Designing a minibinder against ATP synthase subunit delta from Eubacteriales

Target sequence: MVELVSKTYASALFEVANENNQLDQLREELTFVLEMFEKHPEFYRFYITPQISKEEKKQVLQELFKSHLSIEVLNFLKIILDKRRTHDLKRIVNKYVQFVNDHNNIVEGIITTVIPLENKNKEHLENKLSNMTGKKIQLKNEIDPSIIGGILVRIGDKVIDGTIQSRLNELQKDLAQIIV

Starting minibinder: SRRRLRRRRDDEGDEEEDEELREELLEEAEEFYRDWLEEIYEELREAFLELGFDEEEFEEYWEGLERILLQAFEAMVDIFFGIRDARLRRRRRR

Predicted complex (target, then binder):
């Protein structure tokens, strides 16, 4: 139900963007919008609150984003306001990004480490994975000191857990069963 | 061993039986650890090679992991036998 709504809006935007040769451009712009909402949670709350008129929200969106967004994305944000789908915005954008990546043969992944990977090391791993898979692999590095060491890799449906924490947990559980 | 608990032994016999069981559990833990290490080595090696790491890169990672796991195994064995021993002392006081 919520996924059907997200697919409908994202598919409509994808069709327009594809027709205009703007697939990548609109993906970058929508990603920027989500980043701005994450960086400024008060602005996201403004976008979703029912206590401010749609007309006032549209005016603020215009002023804030007019120099950063194409008219297609700006109008799309206003349509979402008109249809009362503001709570679905992140899901809609993520679905659009997925459609664009599928069209471009791109697979996104997450690599979790204790300390940040240097950009050149991340790019090296991305290139190795891309050569092996025949797809363009893009990795986001997430930091989680609780893994203690090693790496956790999630690419599509595939999970490879080479973390020290996971192996310590396995060892502790199984040894306790044997001894205690 | 559950059926053997139906017969009580003097303190000297209880200590010998406890030591024999403790040694059996330690051997079982060590066998488990050895077999488990072999299993996770092969699983992680295959996964790392599939991700595009070469053999040398994997072995460097493995050396670090194996060293940590051995230290953890030794500490866990000591801790878990300590817990087990405390539980056995409580049961005997009754």
């Amino acid at each position: 139900m919520v996924e059907l709504v997200s697919k409908t809006y994202a598919s409509a935007l994808f069709e327009v963007a594809n027709e205009n040769n703007q697939l990548d451009q609109l993906r970058e712009e929508l990603t920027f919008v989500l980043e701005m909402f994450e960086k400024h949670p008060e602005f996201y709350r403004f976008y979703i609150t029912p206590q401010i008129s749609k007309e006032e929200k549209k005016q603020v969106l215009q002023e804030l984003f007019k120099s950063h967004l194409s008219i297609e994305v700006l109008n799309f944000l206003k349509i979402i306001l008109d249809k009362r789908r503001t709570h679905d915005l992140k899901r809609i954008v993520n679905k659009y990004v997925q459609f664009v990546n599928d069209h471009n043969n791109i697979v996104e992944g997450i690599i979790t480490t204790v300390i940040p990977l240097e950009n050149k090391n991340k790019e090296h791993l991305e290139n190795k994975l891309s050569n092996m898979t025949g797809k363009k692999i893009q990795l986001k590095n997430e930091i989680d000191p609780s893994i203690i060491g090693g790496i956790l890799v999630r690419i599509g449906d595939k999970v490879i857990d080479g973390t020290i924490q996971s192996r310590l947990n396995e060892l502790q559980k199984d040894l306790a069963q044997i001894i205690v | 061993s559950r059926r053997r608990l139906r017969r009580r032994r003097d303190d000297e016999g209880d200590e010998e039986e406890d030591e024999e069981l403790r040694e059996e559990l330690l051997e079982e833990a060590e066998e488990f650890y050895r077999d488990w290490l072999e299993e996770i080595y092969e699983e992680l090696r295959e996964a790392f090679l599939e991700l595009g790491f070469d053999e040398e890169e994997f072995e460097e990672y493995w050396e670090g992991l194996e060293r940590i796991l051995l230290q953890a195994f030794e500490a866990m064995v000591d801790i878990f036998f300590g817990i087990r021993d405390a539980r056995l002392r409580r049961r005997r006081r009754r």

All structures here are computed rather than measured, as is every verdict on whether a mutation strengthens, weakens or maintains binding.

Mutant 1. Glu24Leu + Phe53Tyr is predicted to bind better than the starting design. Binder position 24 makes no stable contact either way. In the binder's loop, Phe53 lies against the target's Leu125 and Ile151, whereas Tyr53 packs on and hydrogen-bonds to its Asn121, plausibly through the added hydroxyl. The binder also repositions: its Glu39 gains a salt bridge to target Arg167, while its Glu50 loses one to target Lys158. With so much moving, the tyrosine cannot take sole credit. This becomes the working design.

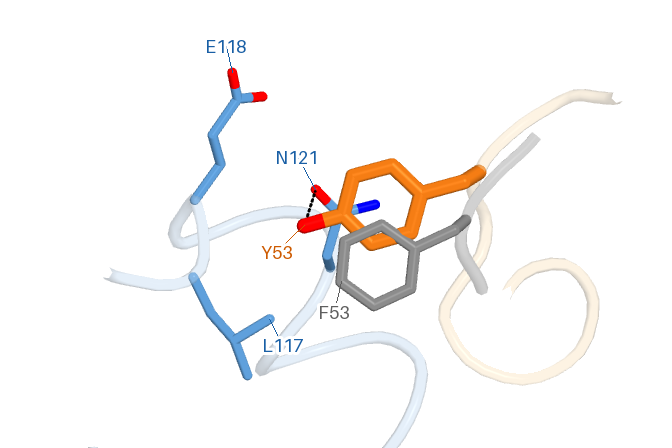
Phe53Tyr near target Leu117, Glu118 and Asn121, with the old binder overlaid on the new pose (old side chain gray, new one orange, target residues blue). Each close-up shows one of several predicted models, with close polar atoms joined by dashes; the text goes by what most predictions agree on, which may be fewer bonds.

Mutant 2. Glu28Asn + Glu39Ile scores far below the working design. On the binder's first helix, Glu28 rests on the target's Ile178 and Glu39 pairs with its Arg167. Neither replacement holds a contact, and the binder shifts. Isoleucine cannot form a salt bridge, a likely cost, though the two mutations are not separated.

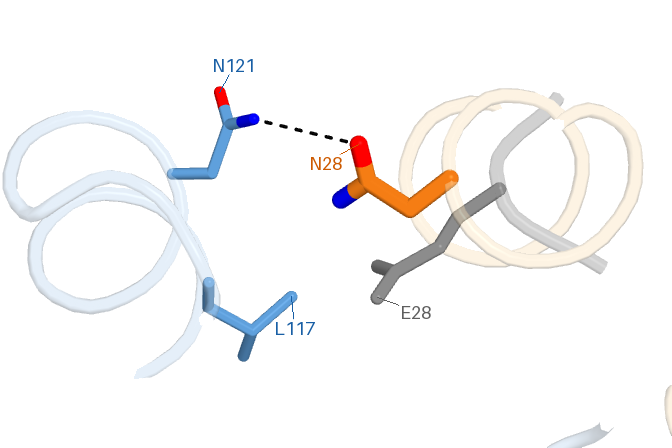
Glu28Asn, with the old binder overlaid on the new pose and target Leu117 and Asn121 drawn.

Mutant 3. Trp36Phe + Ile68Trp is greatly inferior by the score, and yields no reliable model of the complex. The binder's Trp36 normally spreads over Arg167, Leu168 and Leu171 on a target helix, while Ile68 only grazes target Ile148. Phenylalanine may cover too little of that patch, or tryptophan may be too bulky at 68.

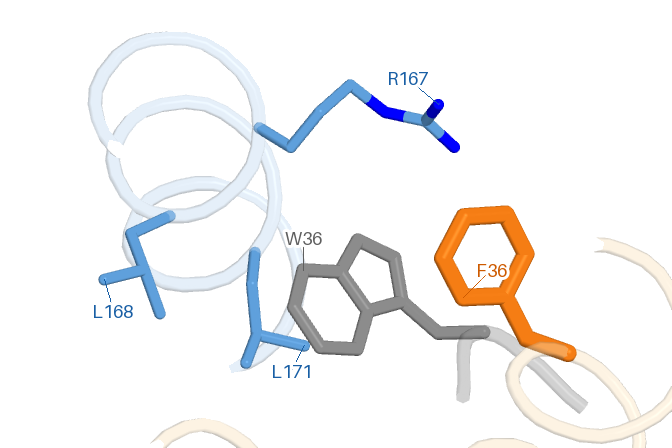
Trp36Phe overlaid on the earlier design's pose, beside target Arg167, Leu168 and Leu171.

Mutant 4. Trp36Phe + Tyr61Gln is predicted to bind much worse, again without a trustworthy placement. Besides shrinking the ring at binder position 36, it removes Tyr61, which hydrogen-bonds to the backbone of target Gly150. The recurrence of Trp36Phe suggests that the larger ring matters, but its companion mutation could contribute each time.

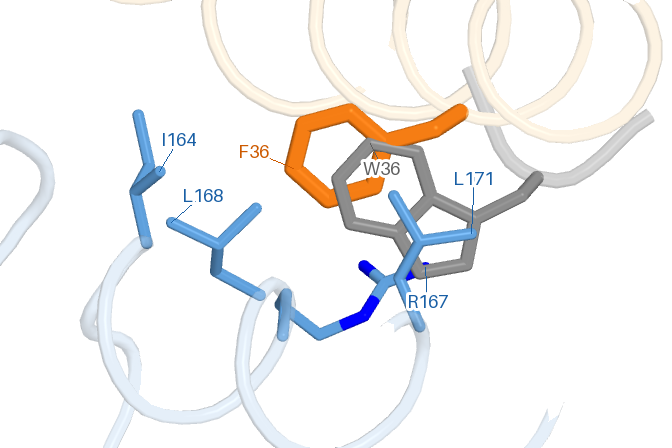
Trp36Phe with target Ile164, Arg167, Leu168 and Leu171.

Mutant 5. Leu65Trp + Arg87Met scores below the working design. On the binder's second helix, Trp65 keeps the leucine's contact with target Ile164 and extends to Ile148 and Gly149, while Met87 settles on target Val180, which the arginine only brushes. However, the binder's Glu39 loses its salt bridge to target Arg167, and Glu50 leaves target His124 and Lys128 for Lys158. The added bulk may displace better interactions.

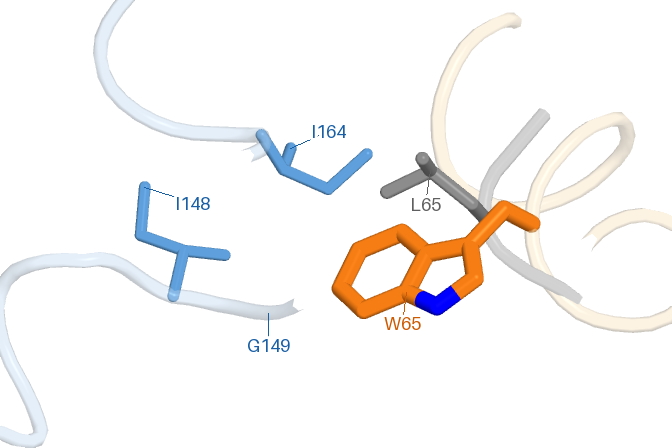
Leu65Trp near target Ile148, Gly149 and Ile164, with the old binder overlaid on the new pose.

Mutant 6. Ala47Gln + Ile79Arg is superior by the score. Neither original residue has a lasting contact. Now the binder's Gln47 hydrogen-bonds to the backbone of target loop residues Ile151 and Gly162, and Arg79 hydrogen-bonds to target Gln172. Long polar side chains seem to reach partners that alanine and isoleucine cannot satisfy. The binder's Leu44, Leu51 and Gly52 also gain contacts, with target Ile164, Leu117 and His124 respectively. Both mutations join the working design.

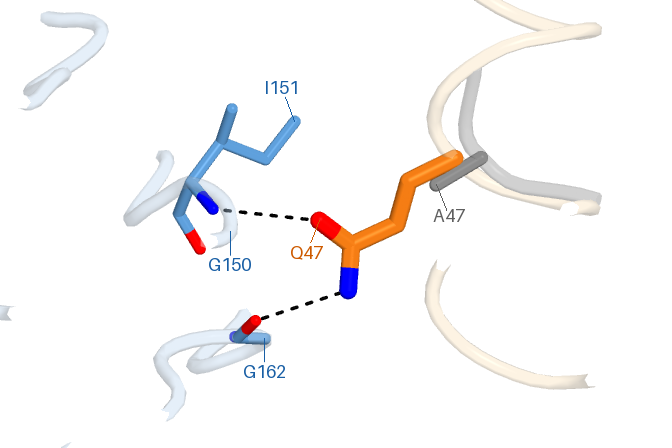
Ala47Gln beside target Gly150, Ile151 and Gly162.

Mutant 7. With Glu50Val + Gly52Ile, the binder is predicted to bind worse. Its Glu50 and Gly52 both make backbone hydrogen bonds to target His124, and Glu50 also leans on target Lys128. Val50 barely meets that lysine, Ile52 holds no contact, and neighboring Tyr53 lets go of target Asn121. Beta-branched side chains may distort the turn out of the first helix.

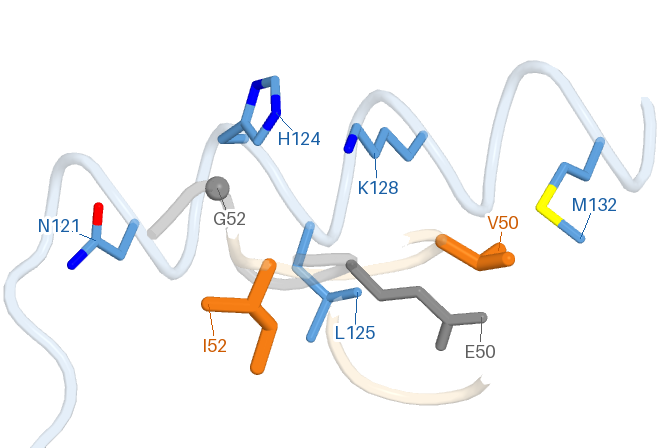
Glu50Val and Gly52Ile with target Asn121, His124, Leu125, Lys128 and Met132.

Mutant 8. Leu44Gly + Tyr61Phe falls far below the working design in score, with no dependable bound arrangement. Glycine removes the binder side chain that packs on target Ile164 and tends to destabilize helices. Phenylalanine lacks the hydroxyl that can bond to the backbone of target Gly150. Either loss could be responsible.

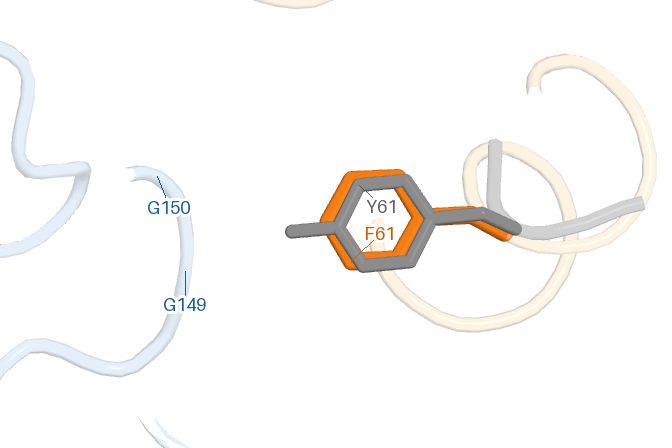
Tyr61Phe overlaid on the earlier design's pose, near target Gly149 and Gly150.

Mutant 9. Phe80Val + Phe81His is markedly inferior by the score. The binder's Phe80 spans Gln172, Leu175, Ala176, Ile179 and Val180 at the target's C-terminal end, while valine reaches only Ala176 and Ile179. His81 still meets target Ile179, but is more polar than the ring it replaces. Binder Tyr33 and Ile83 also lose their packing. Poorer coverage of this hydrophobic surface is a likely cause.

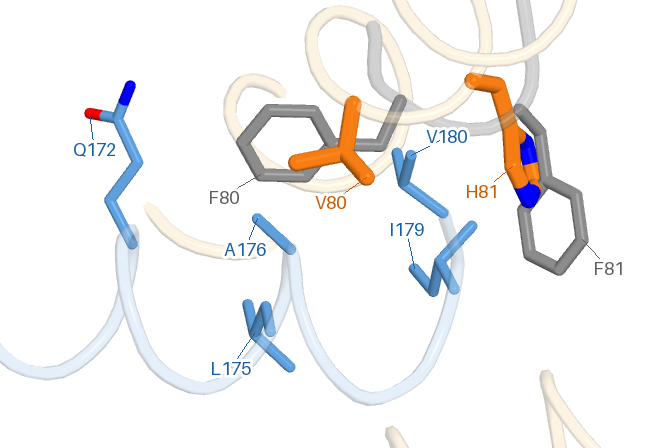
Phe80Val and Phe81His against target Gln172, Leu175, Ala176, Ile179 and Val180.

Mutant 10. Glu28Arg + Tyr53Ala is predicted to bind far worse. The binder's Arg28 has only a marginal contact with target Ile178, and Ala53 gives up both the packing and the hydrogen bond to target Asn121. Binder Gln47 also comes away from target Ile151 and Gly162, so the tyrosine may help to seat this whole end of the binder.

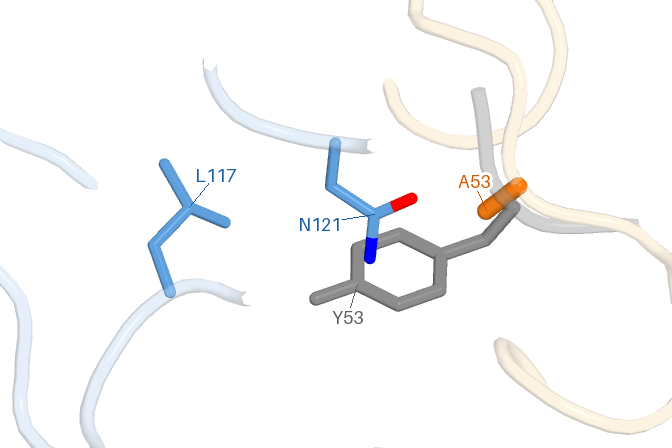
Tyr53Ala near target Leu117 and Asn121.

Mutant 11. Phe80Leu + Ile83Glu scores about level with the working design, which is retained. The binder's Leu80 loses target Gln172 but still covers Leu175, Ala176, Ile179 and Val180, while Glu83 only skims Val180, where the isoleucine packs. Set beside mutant 9, this suggests that position 80 needs hydrophobic reach more than an aromatic ring.

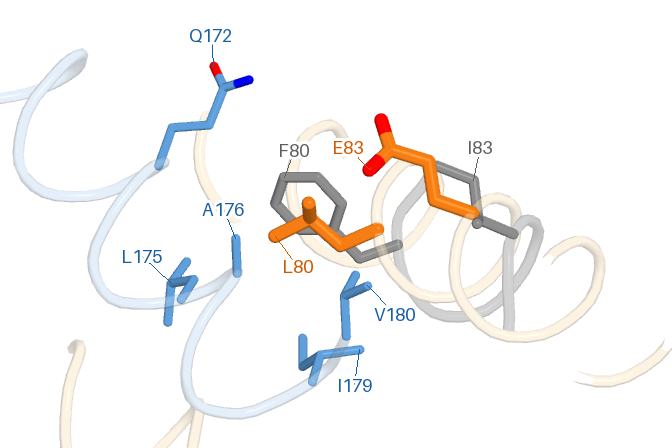
Phe80Leu and Ile83Glu against target Gln172, Leu175, Ala176, Ile179 and Val180.

Mutant 12. Leu51Phe + Arg79Glu is inferior by the score. The binder's Phe51 packs on target Asn121, Leu125 and Ile151, but loses the leucine's contact with Leu117 and its backbone hydrogen bond to Asn121. The shorter Glu79 no longer hydrogen-bonds to target Gln172. Binder Gln47 also loses its bonds to the target backbone, perhaps because the ring crowds the area around Ile151.

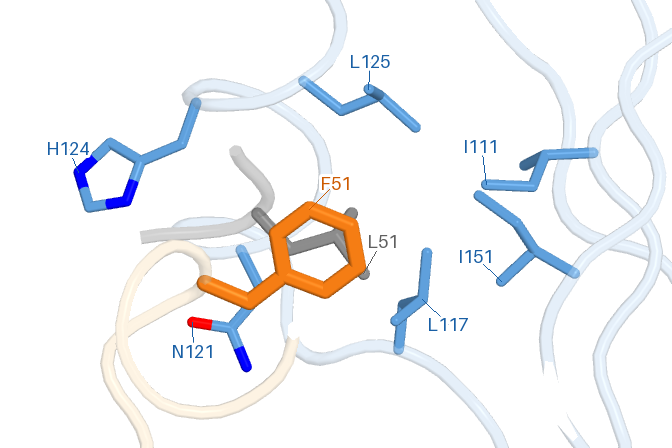
Leu51Phe among target Ile111, Leu117, Asn121, His124, Leu125 and Ile151.

Mutant 13. Glu17Gly + Glu50Asp scores above the working design and replaces it. Binder position 17 has no steady contact before or after. Asp50 keeps the backbone hydrogen bond to target His124 and the packing on Lys128, and adds a salt bridge to that lysine, so the shorter acid probably places its charge better. Binder Arg84 gains a hydrogen bond to the backbone of target Ile179. Binder Tyr61 loses its bond to target Gly150, which therefore looks dispensable here.

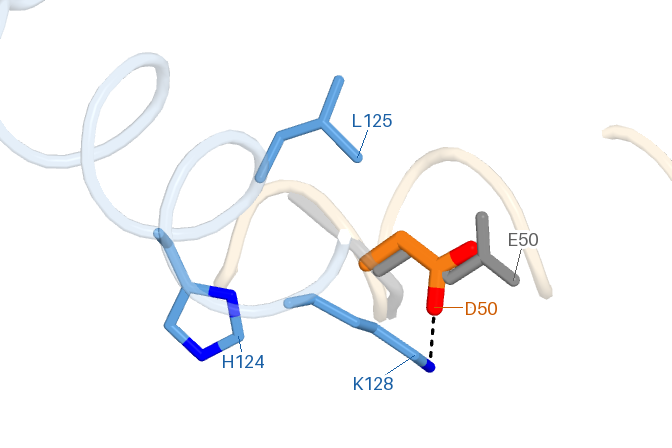
Glu50Asp beside target His124, Leu125 and Lys128.

Mutant 14. Glu28Met + Ile68Tyr leaves predicted binding essentially unchanged, and is not carried forward. The binder's Tyr68 packs on target Ile148, which the isoleucine does not steadily reach. Met28 only grazes target Ile178, and binder Arg84 loses its hydrogen bond. Weakening the contact at 28 appears tolerable, which points toward the companion mutations in mutants 2 and 10.

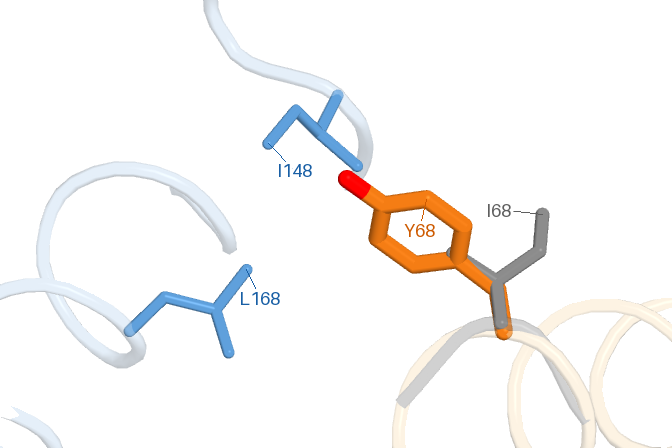
Ile68Tyr with target Ile148 and Leu168.

Mutant 15. Ile68Tyr + Arg84Leu is comparable by the score, so the working design stands. The binder's Tyr68 again meets target Ile148. Leu84 gives up the arginine's hydrogen bond and most of its packing with target Ile179, and binder Val77 loses that residue too. Gains and losses may cancel, or all may be minor.

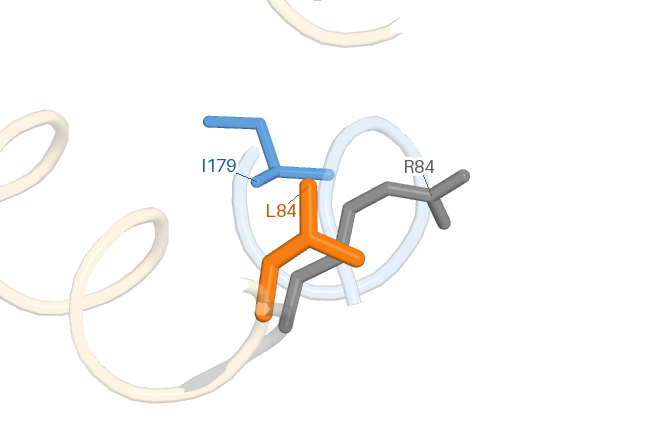
Arg84Leu next to target Ile179.

Mutant 16. Glu39Asp + Glu43Tyr is predicted to bind much worse. Both binder glutamates form salt bridges with target Arg167, and neither bridge survives: Asp39 seems too short, and Tyr43 is uncharged. The tyrosine does hydrogen-bond to the backbone of target Asp161, Gly162 and Thr163 and pack on Gly162, Ile164 and Arg167, but binder Gln47, Asp50 and Leu51 each lose some packing. As in mutant 2, charge pairing with Arg167 looks hard to replace.

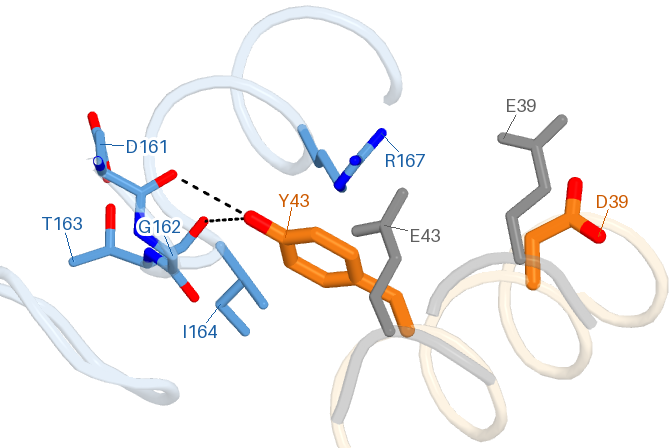
Glu43Tyr and Glu39Asp with target Asp161, Gly162, Thr163, Ile164 and Arg167.

Mutant 17. Leu25Val + Leu70His scores about the same as the working design and is not adopted. The binder's Val25 packs on target Ile178 and Ile179, which the leucine only brushes, but Val77 loses Ile179, possibly an even trade. Binder position 70 stays clear of the target with either residue.

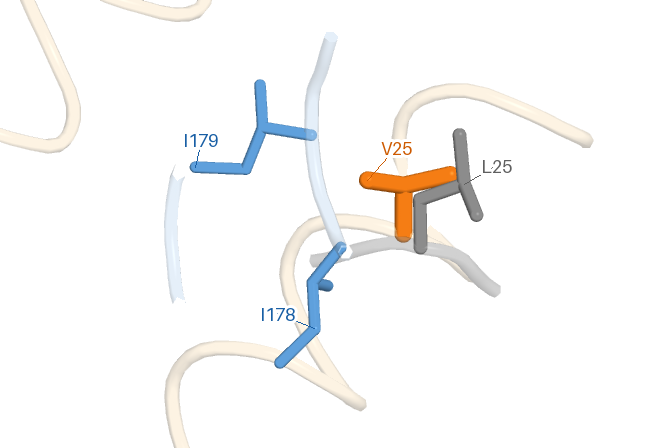
Leu25Val beside target Ile178 and Ile179.

Mutant 18. Tyr33Trp + Gly52Glu scores below the working design. The binder's Trp33 packs on target Leu171 just as the tyrosine does. Glu52 packs on and hydrogen-bonds to target His124, but the backbone bonds to that histidine from binder positions 50 and 52 disappear, as do hydrogen bonds from binder Trp36 and Arg84. Together with mutant 7, this suggests that the turn prefers glycine, although neither mutant isolates it.

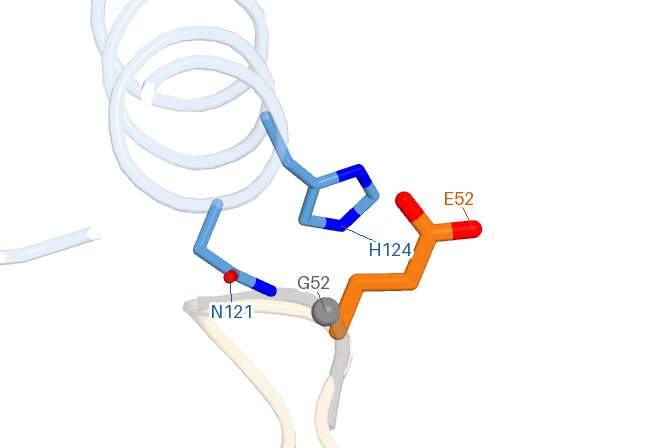
Gly52Glu near target Asn121 and His124.

The best design overall is mutant 13, which carries Glu17Gly + Glu24Leu + Ala47Gln + Glu50Asp + Phe53Tyr + Ile79Arg. It is predicted to bind far better than the starting design, with a confidently modelled interface.

Final minibinder: SRRRLRRRRDDEGDEEGDEELRELLLEEAEEFYRDWLEEIYEELREQFLDLGYDEEEFEEYWEGLERILLQAFEAMVDRFFGIRDARLRRRRRR

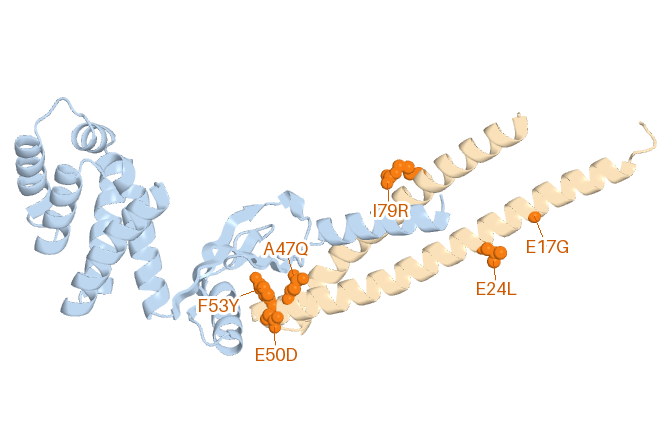
The whole final complex, with the target pale blue, the binder pale orange and side chains that differ from the start as orange spheres.

The predictions favor a binder that covers the target's C-terminal helix with large hydrophobic side chains. Binder Trp36 lies over target Arg167, Leu168 and Leu171, supported by Phe32, Tyr33 and Met76, while Phe or Leu at 80 covers the patch from target Leu175 to Val180, with Phe81 alongside. Leucines at binder positions 44 and 65 pack on target Ile164.

Around that core, the predictions favor polar residues of the right length: binder glutamates at 39 and 43 for target Arg167, glutamine at 47 for the backbone of target Ile151 and Gly162, aspartate at 50 for target Lys128, and arginine at 79 for target Gln172. At the binder's turn, Leu51, Gly52 and Tyr53 suit the target's Asn121 and His124.

They disfavor designs that shrink binder residues 36, 44 or 53, replace Tyr61, put valine at 80, give up the salt bridges to target Arg167, or add bulk at 51, 52 or 65. Extra contacts offer little when they displace existing ones. Since every mutant changes two positions, these preferences remain inferences about each individual residue.